# Side-chain preferences of a minibinder against a PIN domain-containing protein

The site on this PIN domain-containing protein posed a problem of mixed chemistry. Hydrophobic side chains, which favour burial, lay beside acidic ones, which are costly to remove from water without a polar partner.

Target sequence: MSIVLIDTCVLTDLATPESECFPWSADTLECLDADHVFVINPIIYAECAIGYTTIEEMEAFIAHLDFSVKPLPHEALFLAGKAFLHYRKNKGLKSNVLPDFFIGAHAAVEKYLLMTRDKGRFSTYFPSVELILPFQ

Starting binder, a helical design of 68 residues: MRRREELRELRAAKKRFRRIVYRLRRQGASSRKVLMRLLRLAHRARLQGNSPAARAARLIIREFFFEK

Modelled complex:
Amino acid sequence: MSIVLIDTCVLTDLATPESECFPWSADTLECLDADHVFVINPIIYAECAIGYTTIEEMEAFIAHLDFSVKPLPHEALFLAGKAFLHYRKNKGLKSNVLPDFFIGAHAAVEKYLLMTRDKGRFSTYFPSVELILPFQ
Amino acid sequence: MRRREELRELRAAKKRFRRIVYRLRRQGASSRKVLMRLLRLAHRARLQGNSPAARAARLIIREFFFEK
């Protein structure tokens, strides 16, 4: 049974059925349901929390989607830091991209599939991660 | 009055969506499948410009998944 890490944009799509991006996220989740387990991590949790008034509402939504929250192992944290250093040496000037490095590193270390709409940030620094993308 | 018609349409949509939830649960659908069906109904209502149905879907989601 394969494990899929659900990126922030996907979880946001599912919470926002009015979004034009909702159909892909919903269809892909349903297509994978029979053979996959879905997880998020604390970074994704924190980014999605912006859209909720109470923790109880967020917890209820995640629970009914049957998503579990997986902690980041120290290997993933270390890899994320090293990948971010490499990004800075390659002209990367933004510190606000560090969450993407945590997410990519988590998938790389745990060998999760990563379901996302943001292909560019993960492909460059985490080429070993198998991405589930809208244009497959 | 348009407001009176919209309230009637809202109530009718809520009744339809509530019946869908009960039917899916009788068929053994998981909580995820029921939630996803309601989210899809909200999406479709938005594409159709059907404000009463979009509101009904959100209210039914809250009733079955957030209110306890």

All structures were predicted, and all changes in binding were computed from them rather than measured. Each variant was made from, and compared with, the incumbent, the best design at that point. Swaps always refer to the binder.

## Variant 1

With Phe65Tyr introduced, the predicted verdict for binding was improvement. On binder helix 3, phenylalanine had touched only target His64, whereas tyrosine also reached Ala60 and Phe61, although a backbone hydrogen bond was lost. Broader coverage of this target helix may explain the gain. This variant became the incumbent.

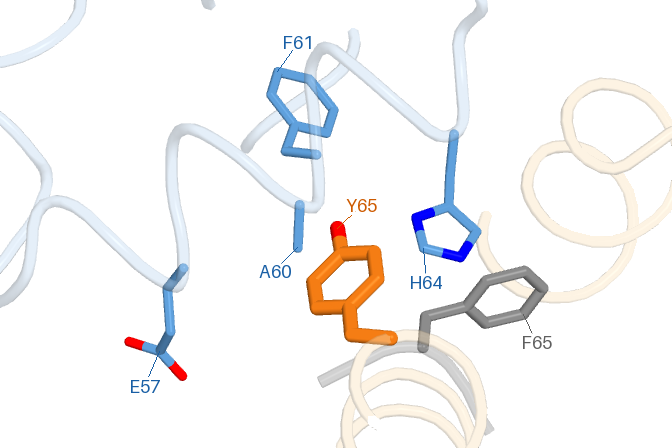
Phe65Tyr near target Ala60, Phe61 and His64, with the old side chain gray, the new one orange and target residues blue. In every panel, a dashed line is a polar contact in that particular model; the discussion ignores those that don't recur across predictions.

## Variant 2

For Leu39Tyr, the model expected binding to fall sharply. Leucine, on binder helix 2, had rested against target Pro17 and Phe22; tyrosine added Leu14, Ala15 and Phe61. Despite these extra contacts, a bulky ring bearing a hydroxyl probably suited this hydrophobic patch poorly.

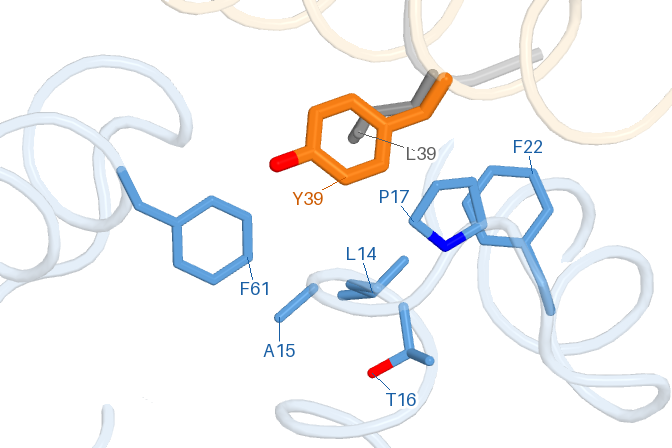
Leu39Tyr among target Leu14, Ala15, Pro17, Phe22 and Phe61.

## Variant 3

Following Ser31Gly, Leu39Ile, Arg62Asn and Phe64Asn, predicted binding was greatly reduced. The original residues had contacted target His64, Pro17 and Phe22 and formed a salt bridge to Glu57. The variant could not be placed reliably on the target, so its contacts offered no explanation.

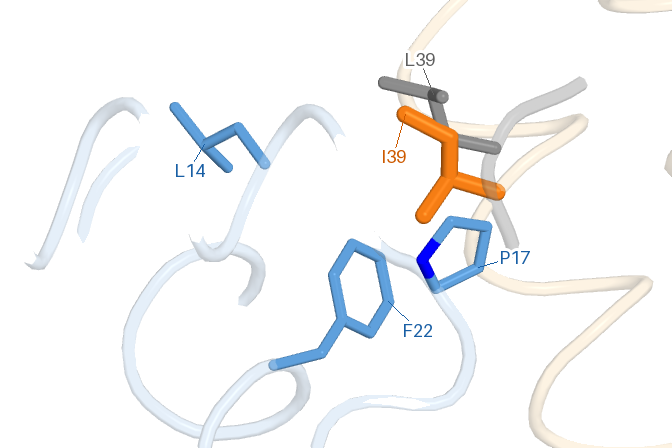
Leu39Ile with target Leu14, Pro17 and Phe22.

## Variant 4

When Phe64Met was applied to the binder, modelled binding stayed about flat. Methionine lay against target His64 as phenylalanine had, suggesting that this contact needed no aromatic ring. The incumbent was retained.

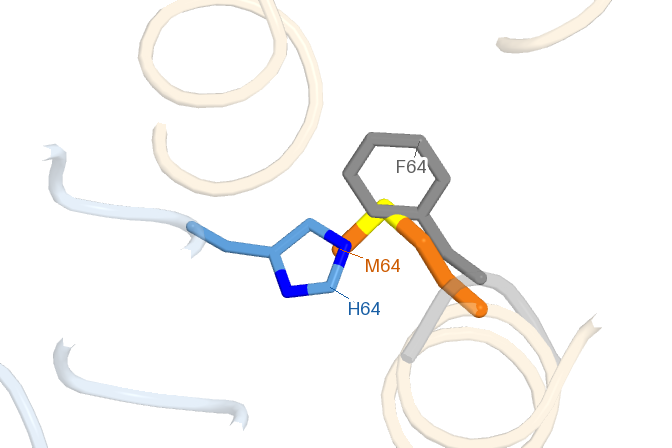
Phe64Met beside target His64.

## Variant 5

With Leu39Trp introduced, the computed verdict was severe impairment. Leucine's contacts with target Pro17 and Phe22 gave way to an uncertain binding arrangement. Together with the tyrosine result, this suggested limited room for a large ring.

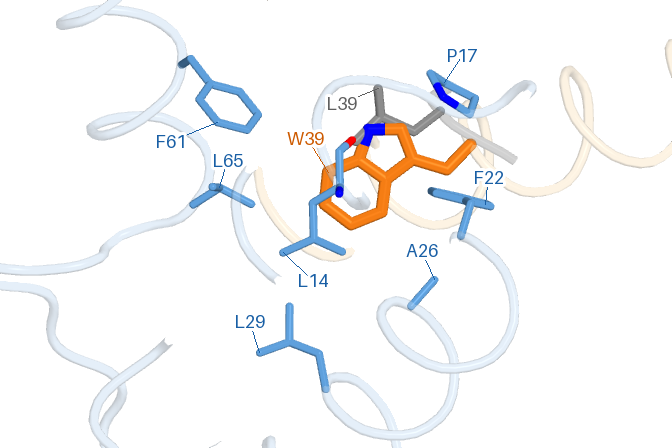
Leu39Trp among target residues including Leu14, Pro17, Phe22 and Phe61.

## Variant 6

For Phe17Tyr, Ser31Pro, Tyr65Leu and Phe66Arg, the model expected binding roughly to hold, and the incumbent stood. Leucine preserved tyrosine's contacts with target Ala60, Phe61 and His64, while arginine gave up phenylalanine's with Glu56, Glu57 and Ala60. Proline only grazed target His64, and binder position 17 had no stable partner before or after. Binder Phe66 thus appeared dispensable, unless the swaps offset one another.

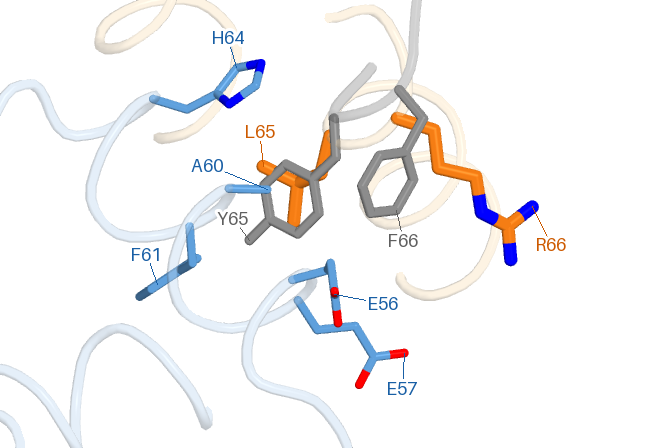
Tyr65Leu and Phe66Arg with target Glu56, Glu57, Ala60, Phe61 and His64.

## Variant 7

Following Phe64Asn, predicted binding was essentially unaltered, and the swap was not kept. Packing against target His64 was exchanged for a backbone hydrogen bond to it. This swap alone was therefore unlikely to explain the loss in variant 3.

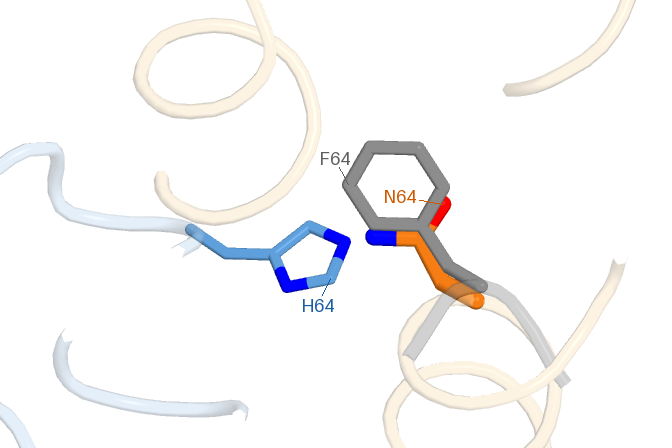
Phe64Asn beside target His64.

## Variant 8

When Leu39Tyr, Arg40Lys, Arg46His and Phe66Arg were applied, modelled binding went down steeply. Lysine kept the salt bridges to target Asp27 and Glu30, and histidine still met Glu18, but binder Arg66 found no lasting partner. Tyrosine again extended to target Leu14 and Ala15 and, having been damaging alone, was the likeliest cause.

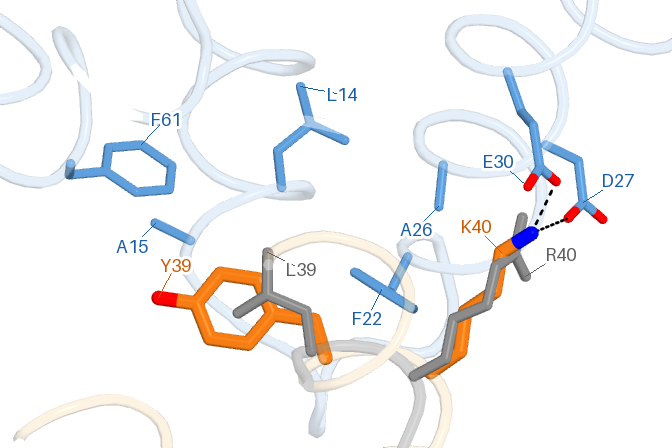
Leu39Tyr and Arg40Lys near target Leu14, Ala15, Phe22, Asp27 and Glu30.

## Variant 9

With Phe64Tyr introduced, the predicted verdict was no appreciable change, and the incumbent remained. Both rings leaned on target His64, and the added hydroxyl evidently offered little.

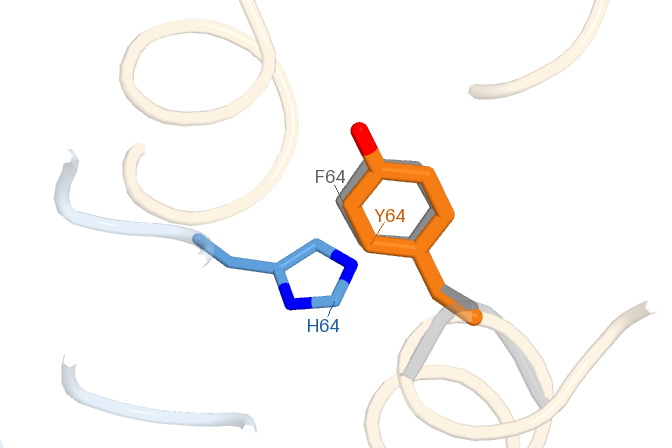
Phe64Tyr beside target His64.

## Variant 10

For Met36Leu, Ala42Gln, Arg46Lys and Tyr65Leu, the model expected binding to rise. Alanine had touched only target Pro17; glutamine also reached Glu18 and hydrogen-bonded to it, as an amide readily does with a carboxylate. Binder Leu36 kept target Leu29 and Glu30 but relinquished Leu14 and Ala26, while binder Lys46 and Leu65 retained their predecessors' partners. Binder Leu35 and Leu39 also regained contact with target Phe61.

The new hydrogen bond was a plausible contributor, but no swap was tested alone. All four were carried forward in the new incumbent.

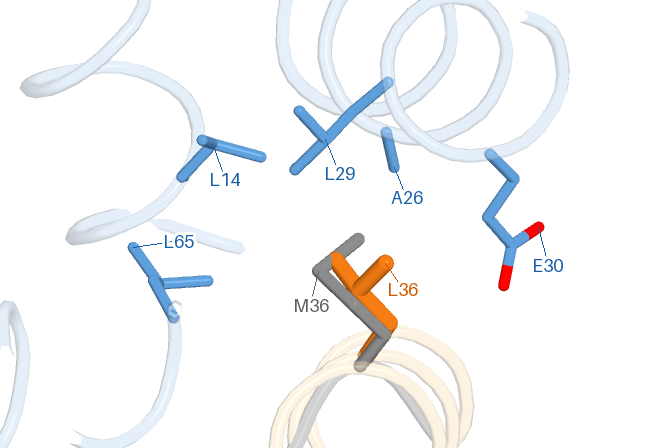
Met36Leu among target Leu14, Ala26, Leu29, Glu30 and Leu65.

## Variant 11

Following Leu39Asn, Arg40His, Phe64Met and Leu65Phe, predicted binding was strongly reduced. Asparagine set a polar amide against target Pro17 and Phe22 and lost Phe61. Histidine replaced the salt bridges to target Asp27 and Glu30 with a hydrogen bond to Asp27. Methionine lost steady contact, and phenylalanine kept only target His64. Both hydrophobic and electrostatic losses probably contributed.

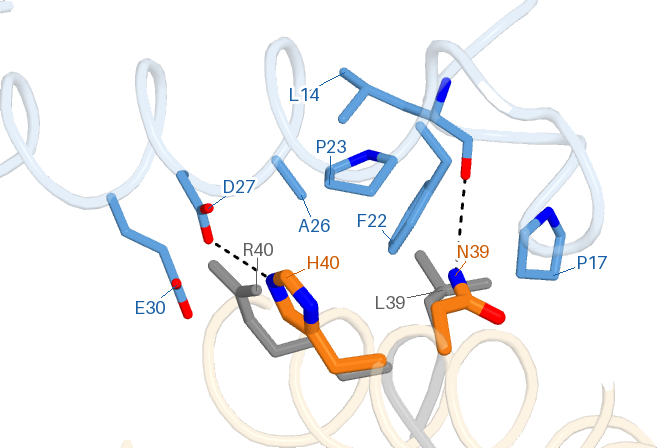
Arg40His and Leu39Asn near target Pro17, Phe22, Asp27 and Glu30.

## Variant 12

When Phe66Ile was applied, computed binding stayed nearly flat, leaving the incumbent in place. Contacts with target Glu56, Glu57 and Ala60 disappeared, as did the salt bridge from binder Arg62 to target Glu57. This part of the interface apparently contributed little.

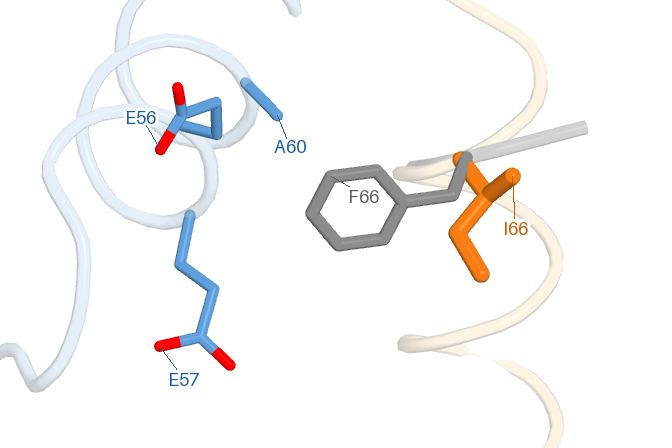
Phe66Ile with target Glu56, Glu57 and Ala60.

## Variant 13

With Leu35Ala, Leu39Val, Arg62Phe and Leu65Asp introduced, the modelled verdict was major impairment. Alanine no longer reached target Phe61 or Leu65, and aspartate lost the contacts with target Ala60, Phe61 and His64. Valine still touched the hydrophobic patch, while phenylalanine met target Glu57 without a salt bridge. Thinner nonpolar packing around target Phe61 was a reasonable explanation, although the effects could not be separated.

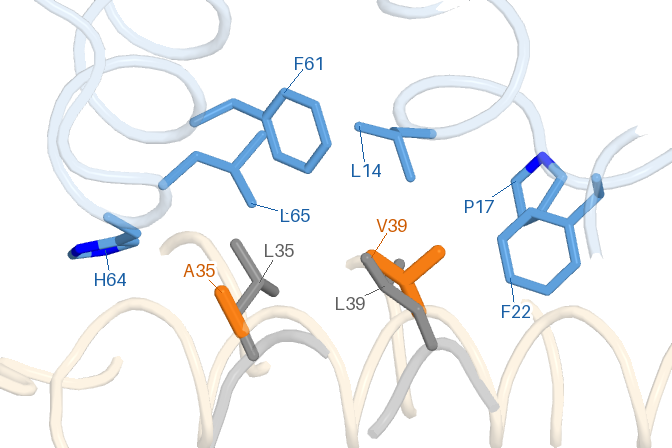
Leu39Val and Leu35Ala near target Pro17, Phe22, Phe61, His64 and Leu65.

## Variant 14

For Lys46Phe, the model expected binding more or less to hold, and lysine was retained. Either side chain lay against target Glu18 without forming a salt bridge, which may be why the positive charge was expendable.

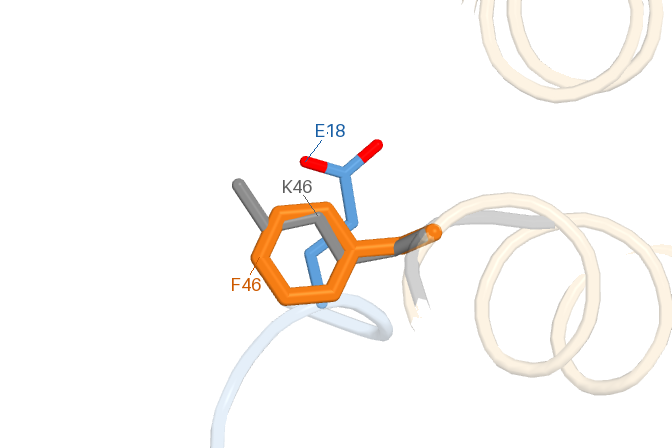
Lys46Phe beside target Glu18.

## Variant 15

Following Leu36Arg, Leu39Arg, Arg62Asn and Leu65Tyr, predicted binding was drastically reduced. The two leucines replaced by arginine had covered target Leu29, Glu30, Pro17, Phe22 and Phe61. Burying long, charged side chains on this mostly nonpolar surface was probably costly, but no dependable model of the complex emerged to confirm it.

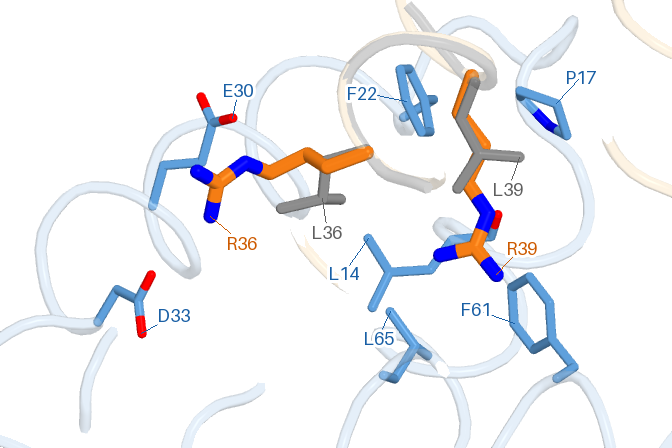
Leu39Arg and Leu36Arg, laid onto the earlier design's pose, near target Pro17, Phe22, Glu30 and Phe61.

## Variant 16

When Leu39Gln, Arg40Ser, Phe64His and Phe66Arg were applied, modelled binding went down. Glutamine hydrogen-bonded to the backbone of target Leu14 but lost Phe61, and serine forfeited the salt bridges to Asp27 and Glu30. The binder's new histidine preserved the contacts with target His64, whereas its arginine made no consistent contact. Given the earlier tolerance at binder positions 64 and 66, the loss probably arose at 39, 40 or both.

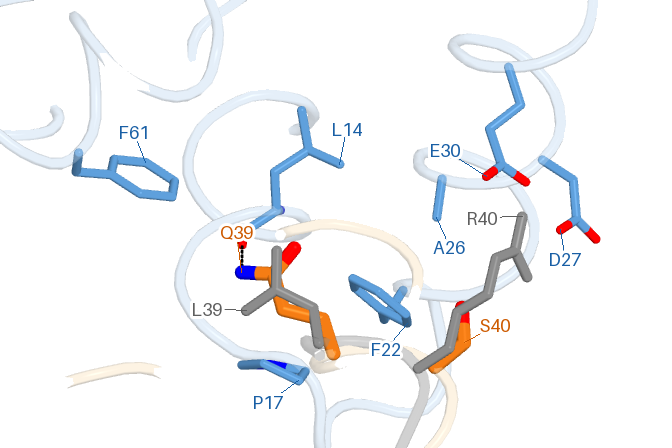
Leu39Gln and Arg40Ser near target Leu14, Phe22, Asp27, Glu30 and Phe61.

## The final design and the target's preferences

Variant 10 was the best design overall, with a confidently modelled interface and better predicted binding than the start. Its net swaps were Met36Leu, Ala42Gln, Arg46Lys and Phe65Leu.

Final sequence: MRRREELRELRAAKKRFRRIVYRLRRQGASSRKVLLRLLRLQHRAKLQGNSPAARAARLIIREFLFEK

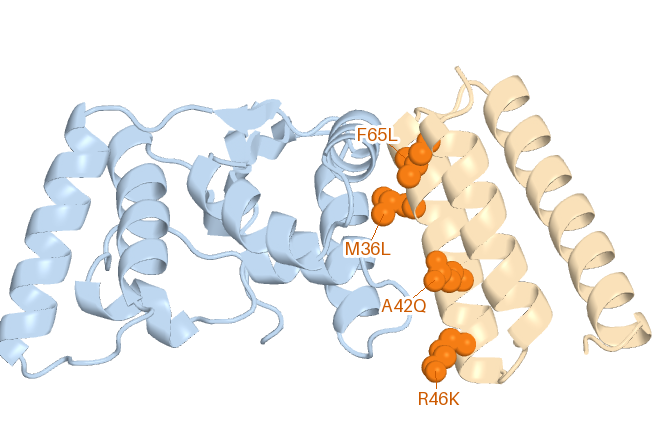
The final complex, with the target pale blue, the binder pale orange and side chains that differ from the start as orange spheres.

The predictions favoured a core of medium-sized nonpolar side chains on binder helix 2, where Leu35, Leu36 and Leu39 covered target Pro17, Phe22, Leu29, Phe61 and Leu65. The evidence was strongest for binder Leu39: every variant replacing it fared worse, although only tyrosine and tryptophan were tested alone. At binder position 65, the preferred designs carried leucine or tyrosine spanning target Ala60, Phe61 and His64.

Around this core, the favoured design met the target's acids with complementary groups. Binder Arg32 paired with target Asp33 and Asp66, binder Arg40 with Asp27 and Glu30, and binder Gln42 and Arg58 with Glu18, though their individual contributions were not isolated. Binder positions 46, 64 and 66 tolerated varied chemistry. The predictions argued against large rings at binder position 39 and, less directly, against polar or charged residues in the core, shortening Leu35, or removing the positive charge at position 40.